Student: What surface does the binder cover on this JAB domain-containing protein from Arcobacteraceae?

Target: MSNYIGETKVNYQSQENRVISCSSDVYEEIKEYAVCEQEHFITIYLDGANRIIETRVNFIGTLNQSLVHPRDIFRTAVRLNVASIIIVHNHPSNILRPSEEDLNVTQRIKESGQVLGIDLLDHIIISSNGYYSFKSKNIL

Starting minibinder: SSEEEALRKFEELAEEILEAGRRLAEKEGDPRILERVKRYVELVRREYKRSKSISTDEFLFLLFLRAEAVRAGNVRSMETRMNFADKEYEEEKQ

Modelled complex:
Amino acid sequence: MSNYIGETKVNYQSQENRVISCSSDVYEEIKEYAVCEQEHFITIYLDGANRIIETRVNFIGTLNQSLVHPRDIFRTAVRLNVASIIIVHNHPSNILRPSEEDLNVTQRIKESGQVLGIDLLDHIIISSNGYYSFKSKNIL
Amino acid sequence: SSEEEALRKFEELAEEILEAGRRLAEKEGDPRILERVKRYVELVRREYKRSKSISTDEFLFLLFLRAEAVRAGNVRSMETRMNFADKEYEEEKQ
Repeated sequence: MSNYIGETKVNYQSQENRVISCSSDVYEEIKEYAVCEQEHFITIYLDGANRIIETRVNFIGTLNQSLVHPRDIFRTAVRLNVASIIIVHNHPSNILRPSEEDLNVTQRIKESGQVLGIDLLDHIIISSNGYYSFKSKNIL
Repeated sequence: SSEEEALRKFEELAEEILEAGRRLAEKEGDPRILERVKRYVELVRREYKRSKSISTDEFLFLLFLRAEAVRAGNVRSMETRMNFADKEYEEEKQ
């Protein structure tokens, strides 16, 4: 049986299943990356209703400022006409505490978003044991 | 000097954004678009050279992206502005 179950109302409800309200919604969306043996740096692009427009793996490798390019992240954000973004990466070590590089990358992306008017809502570090939200720890 | 060159590029990009805003406002028949774009330019002028985490070259590149966005009709993100960040960082630093 097809997924077609009606007109506007039912289709509208099915399309809203990817609305992000909190950090645990983000974790559930991308937790498949939590078990990866390499670090994945991921950007989630959101519309004005916090619905996911696109989830993009920007690179795979140890996070540092020389590998994270705000211009690549925000060129995509402008093309998609997004309202905000969330960034995510996993720690294969399962240590959720952010490194100094994690903090520096976060601030750089936050400030780049401020110039464009595209908010960085959160940075979430994930592991097989859970997640760490910069927003929840008041460091964003 | 390179400082003078960067300022010249800033003024050029600010004017490109304003021109894109004026053309979009005419095309859409909506003068509020230009008001929004003018407010954006005022905000980024205050932020020019105040960023601690991004370089002047990166700041200028982001303005280039904003000009492209306005030309494409994308002015929605300008409503978000630097509202929360301005408030939190500027007030806490004082």

Tutor: It covers two helical stretches and their neighboring loops. The target's F74, V78, V115 and L116 offer nonpolar surface, bordered by charged R71, R75, R108 and E111. All structures and binding outcomes here come from computation, not measurement.

Student: Each round mutates the baseline, the best binder so far. What does E47->L + T80->N do?

Tutor: Predicted binding is essentially unchanged, so the baseline stays. In binder helix 2, L47 only grazes the target's Q114 and V115, while N80 in helix 4 loosens the threonine's contact with target G117. Both positions look peripheral.

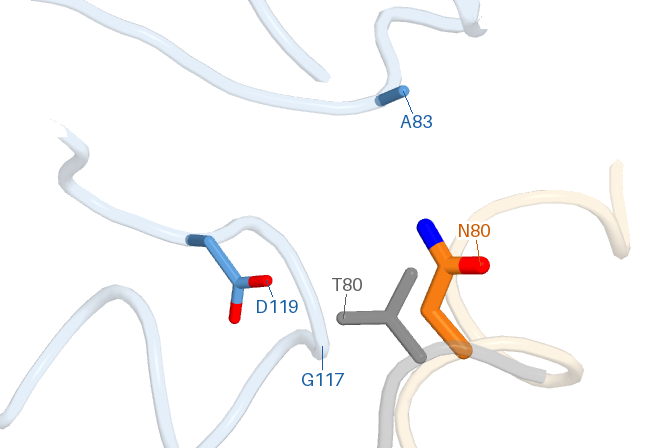
T80->N near the target's A83, G117 and D119, with the old side chain gray, the new one orange and target residues blue. The close-ups each come from a single predicted structure, whose polar contacts are dashed; a bond that most other predictions lack is treated as absent in the text.

Student: What about F61->D + L63->K?

Tutor: The predicted effect is strongly negative, with no reliable binding arrangement. Both sit in helix 3, where F61 lies against the target's R71 and L63 brushes its V115. Charges may suit these spots poorly or destabilize the helix.

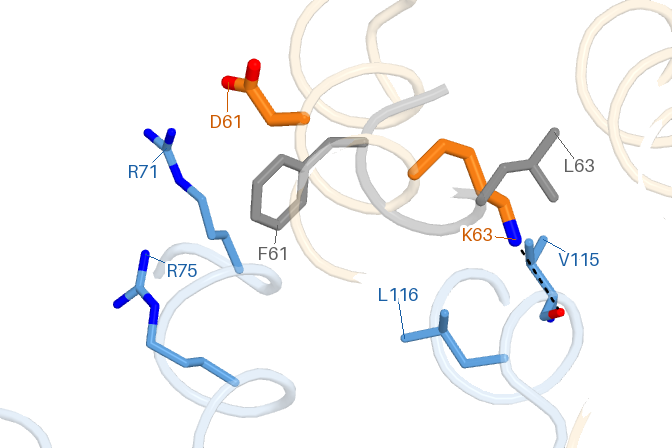
F61->D + L63->K with the target's R71, R75, V115 and L116.

Student: And F61->M + L65->F?

Tutor: This is predicted to diminish binding sharply, and the binder's placement becomes uncertain. The original L65, also in helix 3, nestles among the target's F74, R75 and L116. Both replacements are hydrophobic, so shape probably matters too.

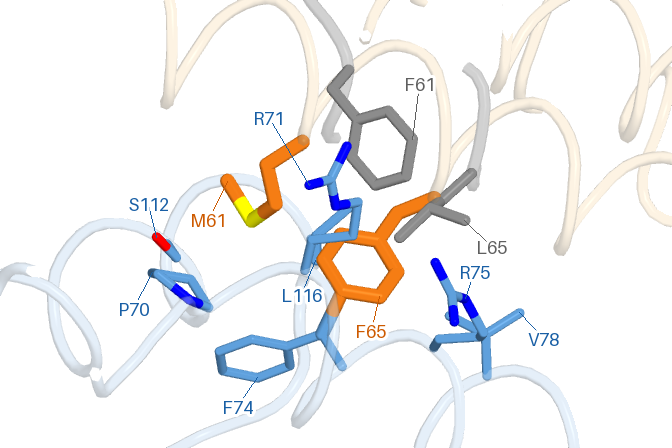
L65->F + F61->M amid target residues including R71, F74, R75 and L116.

Student: How does R66->Q + N83->R fare?

Tutor: It is predicted to boost binding and becomes the baseline. In helix 3, R66 hydrogen-bonds to the backbone of target L116, whereas the shorter, neutral Q66 rests against that residue. Binder position 83, in helix 4, makes no lasting contact either way.

The binder shifts: its L65 reaches target V78, and its R76 and R81 bond to the backbone of target V82 and Q114, respectively, though its N74 loses a bond to target V78. Better seating may explain the gain, but neither mutation can be credited alone.

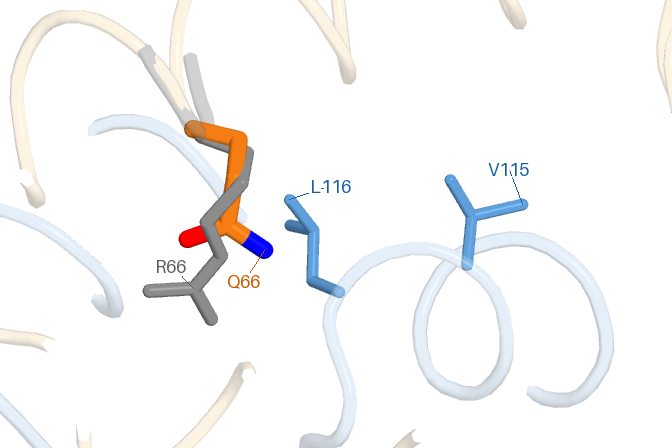
R66->Q beside the target's V115 and L116.

Student: What happens with I54->L + R81->Y?

Tutor: A large predicted loss. In the loop before helix 3, L54 extends the isoleucine's contact with target R108 to E111 and S112. In helix 4, however, Y81 lies against target Q114 and V115 without the arginine's backbone hydrogen bond. Extra packing may not repay lost polar anchoring.

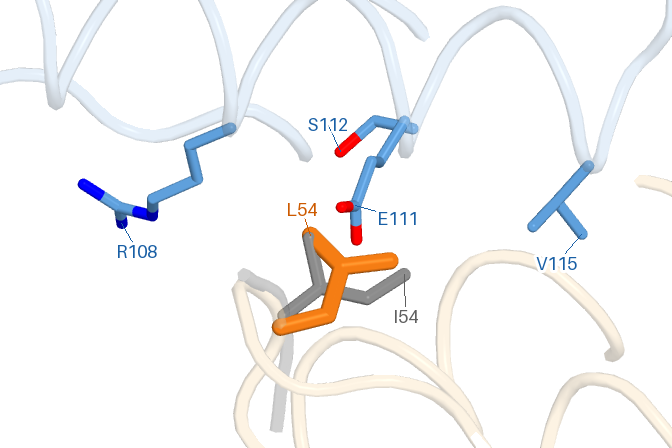
I54->L with the target's R108, E111, S112 and V115.

Student: How about D57->F + N74->D?

Tutor: Predicted binding falls steeply. At helix 3 position 57, the faint contact with target R71 disappears. In the loop before helix 4, D74 leaves target N81. The binder shifts and its I54 loses target R108, so the disturbance reaches across the site.

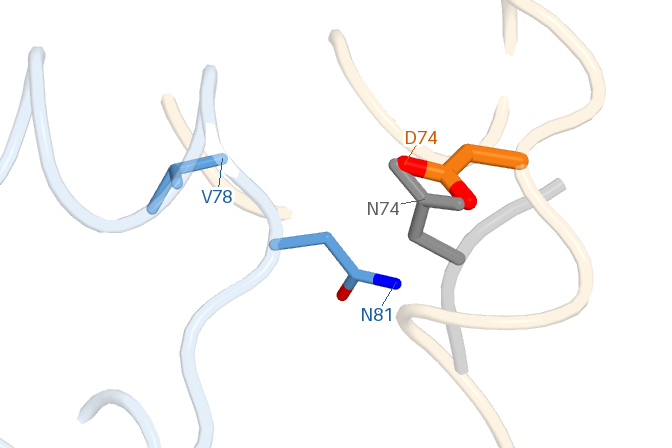
N74->D near the target's V78 and N81.

Student: What does I54->L + L63->M give?

Tutor: The predicted effect is negative. L54 trades the target's R108 for its E111 and S112, and M63 no longer brushes target V115. Isoleucine branches nearer the backbone than leucine, which may position this loop better.

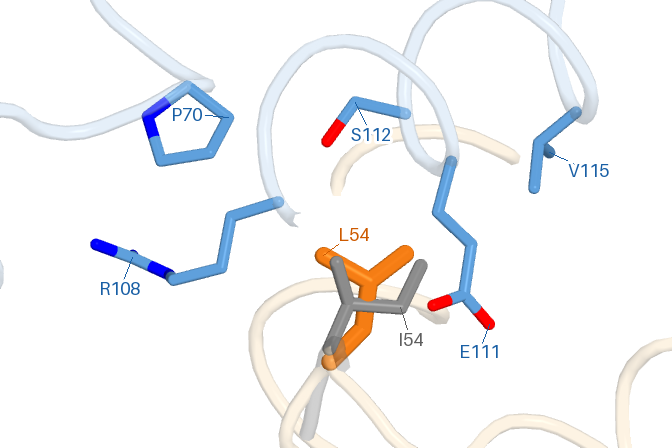
I54->L among target residues including R108, E111 and S112.

Student: And N74->R + R81->I?

Tutor: That pair is predicted to diminish binding. R74 finds a hydrogen bond to the backbone of target V78, but I81 loses the target's Q114 and V115. Isoleucine has neither arginine's reach nor its side-chain hydrogen-bond donors, which may outweigh the new bond.

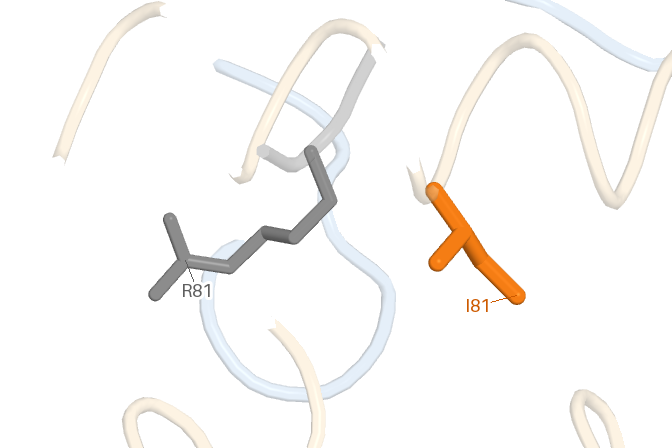
R81->I, with the old binder overlaid on the new pose and no target residue near enough to draw.

Student: What comes of D57->E + F61->V?

Tutor: The predicted loss is large. E57 makes no lasting contact. V61 still meets target R71, but the binder's L65 comes off target V78. A small valine probably supports this face less well than a broad ring, and it favors helices less.

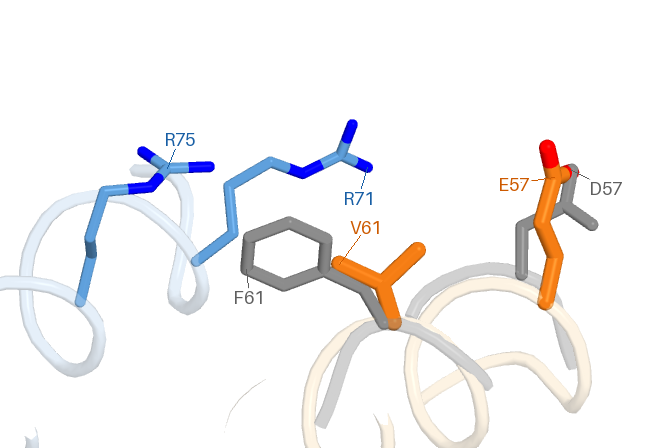
F61->V + D57->E with the target's R71 and R75.

Student: What about I54->M + F61->V?

Tutor: It is predicted to diminish binding. M54 moves from the target's R108 to its E111 and S112. V61 keeps target R71, yet the binder's L62 and L65 lose target F74 and V78, respectively. The repeated loss at V78 suggests that F61 helps seat helix 3.

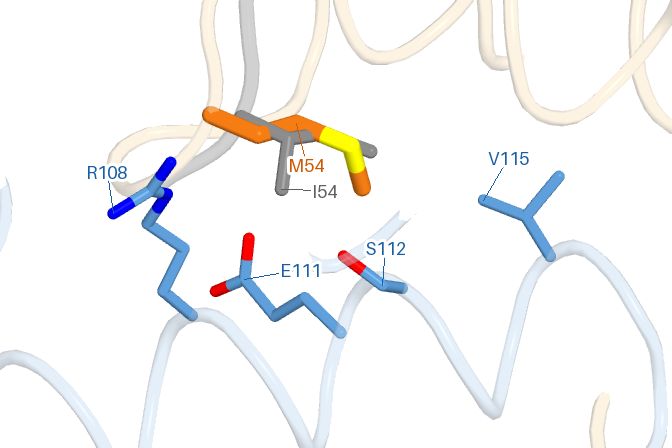
I54->M beside the target's R108, E111, S112 and V115.

Student: How does I54->P + N74->I turn out?

Tutor: The predicted effect is strongly negative, and no dependable pose emerges. The original loop residues touch the target's R108 and N81. Proline restricts the backbone and isoleucine removes a polar group, so either loop might be distorted.

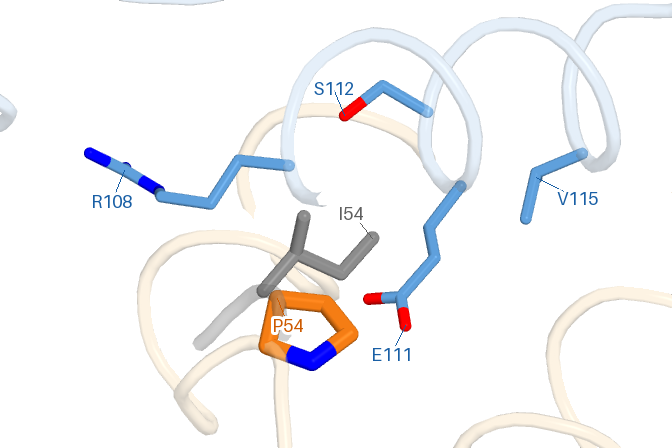
I54->P with the target's R108, E111, S112 and V115.

Student: And S51->N + Q66->Y?

Tutor: A predicted loss. In the loop after helix 2, N51 gives up the serine's hydrogen bond to target E111. Y66, despite its size, only skims target L116. Neither larger side chain seems to fit as closely.

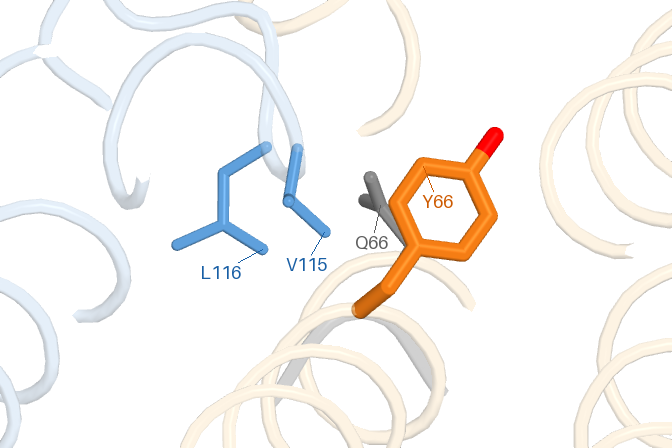
Q66->Y near the target's V115 and L116.

Student: What follows from S53->L + R81->L?

Tutor: Binding is predicted to diminish greatly. Loop residue L53 keeps its backbone bond to target E111 but lacks the serine's side-chain bond, and L81 loses target Q114 and V115. The binder's E47 also nears the like-charged target E111. A new salt bridge from binder K87 to target D119 apparently cannot compensate.

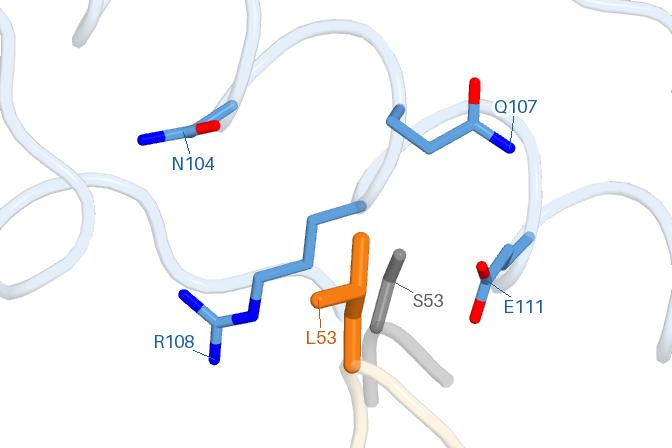
S53->L with the target's N104, Q107, R108 and E111.

Student: What does S51->N + Q66->V do?

Tutor: The predicted effect is severely negative, leaving no trustworthy pose. The original residues engage the target's E111 and L116. Since N51 does less harm alongside Y66, valine seems the poorer choice at 66, perhaps because its branching strains the helix.

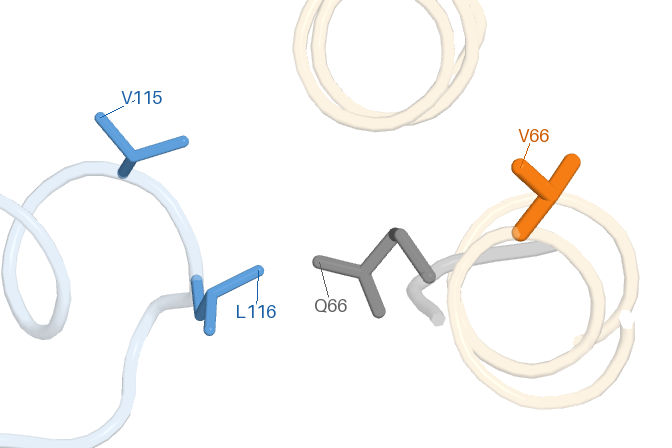
Q66->V beside the target's V115 and L116.

Student: How about S53->N + A69->L?

Tutor: It brings a predicted loss. N53 still hydrogen-bonds to target E111 through its side chain, but loses the backbone bond and its contact with target Q107. In helix 3, L69 presses more fully on target V78, while the binder's N74 and R76 let go of target N81. The added bulk may push that edge away.

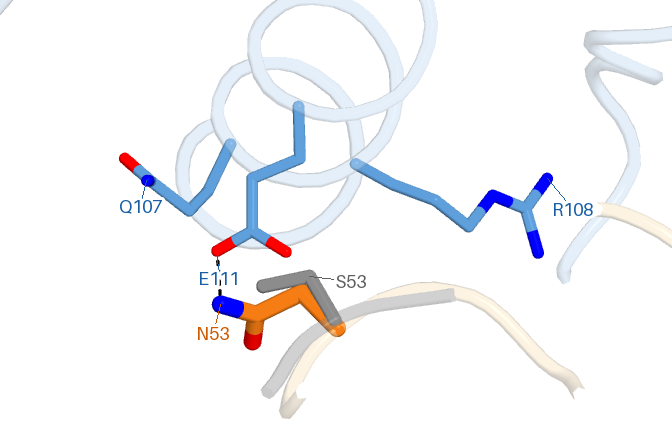
S53->N with the target's Q107, R108 and E111.

Student: And S53->A + F84->R?

Tutor: A predicted gain, and this becomes the baseline. A53 gives up the side-chain bond to target E111 but keeps the backbone bond and the fit against target Q107, R108 and E111. In helix 4, R84 replaces a ring lying against target D119 with a salt bridge to it. That charge pairing is a plausible cause, though the mutations are not separated.

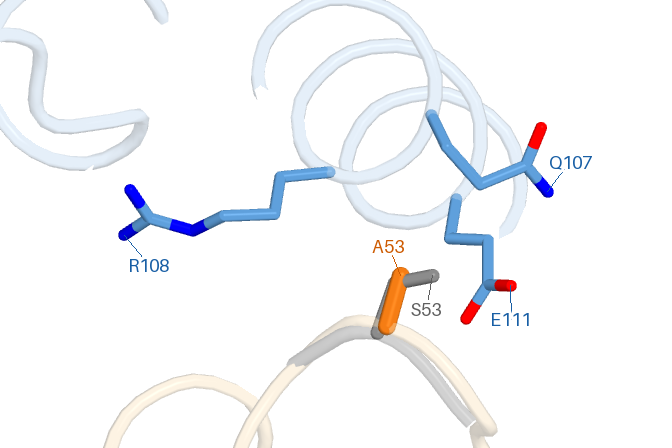
S53->A against the target's Q107, R108 and E111.

Student: What happens with V44->F + E58->T?

Tutor: The predicted effect is negative. F44 in helix 2 covers target V115 better, but the binder's Y40 loses its bond to that residue's backbone. T58 in helix 3 swaps a salt bridge with target R108 for contact with target P70. The polar links seem worth more than the new packing.

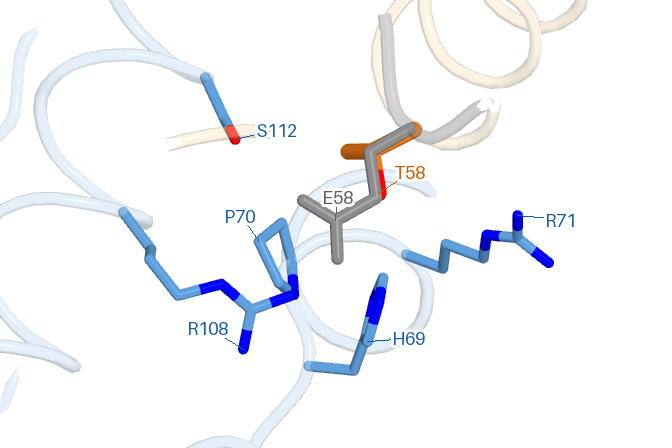
E58->T among target residues including P70, R71 and R108.

Student: What about A53->D + N74->G?

Tutor: It is predicted to diminish binding heavily. D53 keeps the backbone bond but sets a negative charge beside target E111 and loses target Q107 and R108. G74 no longer reaches target N81. Repulsion and a looser loop could both contribute.

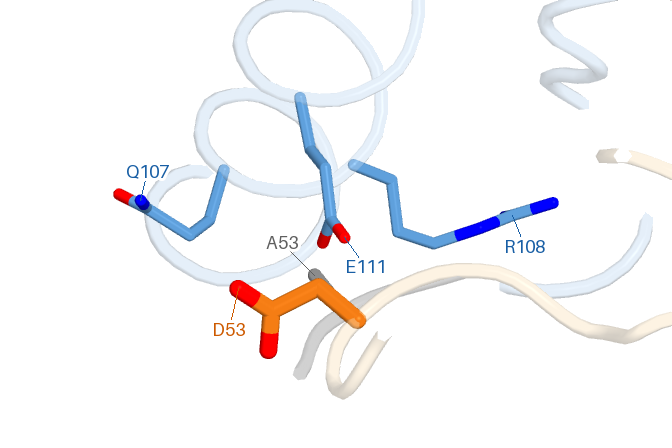
A53->D near the target's Q107, R108 and E111.

Student: And R76->Q + T80->N?

Tutor: Predicted binding holds about level, and the baseline stays. In helix 4, Q76 loses the arginine's bonds to the backbone of target N81 and V82, while position 80 still just grazes target G117. Those bonds appear dispensable, so their loss in earlier rounds may be more symptom than cause.

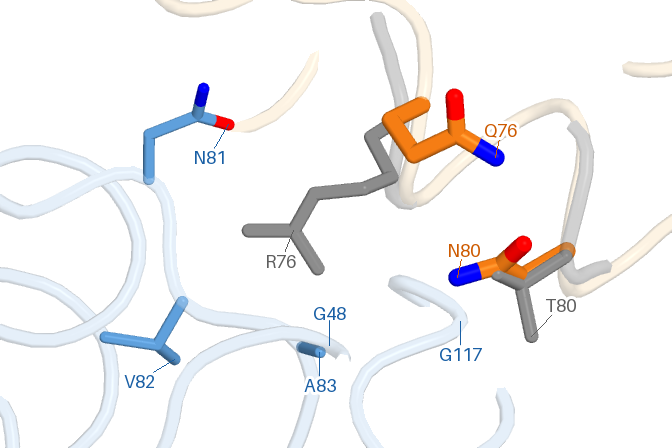
R76->Q + T80->N with target residues including N81, V82, A83 and G117.

Student: Which design comes out best?

Tutor: The one carrying R66->Q + N83->R and S53->A + F84->R. It shows a large predicted gain over the start, with a confidently modelled interface.

Its sequence: SSEEEALRKFEELAEEILEAGRRLAEKEGDPRILERVKRYVELVRREYKRSKAISTDEFLFLLFLQAEAVRAGNVRSMETRMRRADKEYEEEKQ

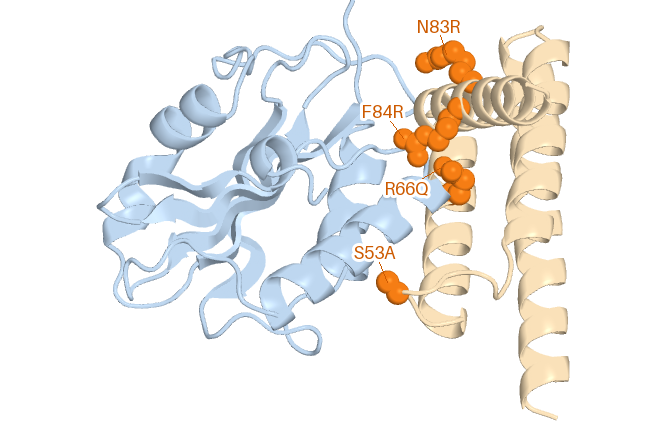
The whole final complex, with the target pale blue, the binder pale orange and side chains that differ from the start as orange spheres.

Student: So what does this target want from a binder?

Tutor: The predictions favor a hydrophobic helix 3 face: F59 and L62 on the target's V115 region, F61 on its R71, and L65 on its F74, R75 and V78, with Q66 beside its L116. In the binder's loops, they favor a small residue at 53, whose backbone bonds to target E111, isoleucine at 54 and asparagine at 74.

Around that core, they favor polar anchors: binder E58 pairing with target R108, R84 with target D119, and Y40, S77 and R81 bonding to the backbone of the target's Q114 to L116 stretch. Binder positions 76 and 80 look tolerant.

Since the mutations come in pairs, individual preferences remain inferences. The predictions argue against replacing the ring at binder position 61, putting bulk or negative charge at 53, and trading the charged anchors at 58 and 81 for uncharged side chains.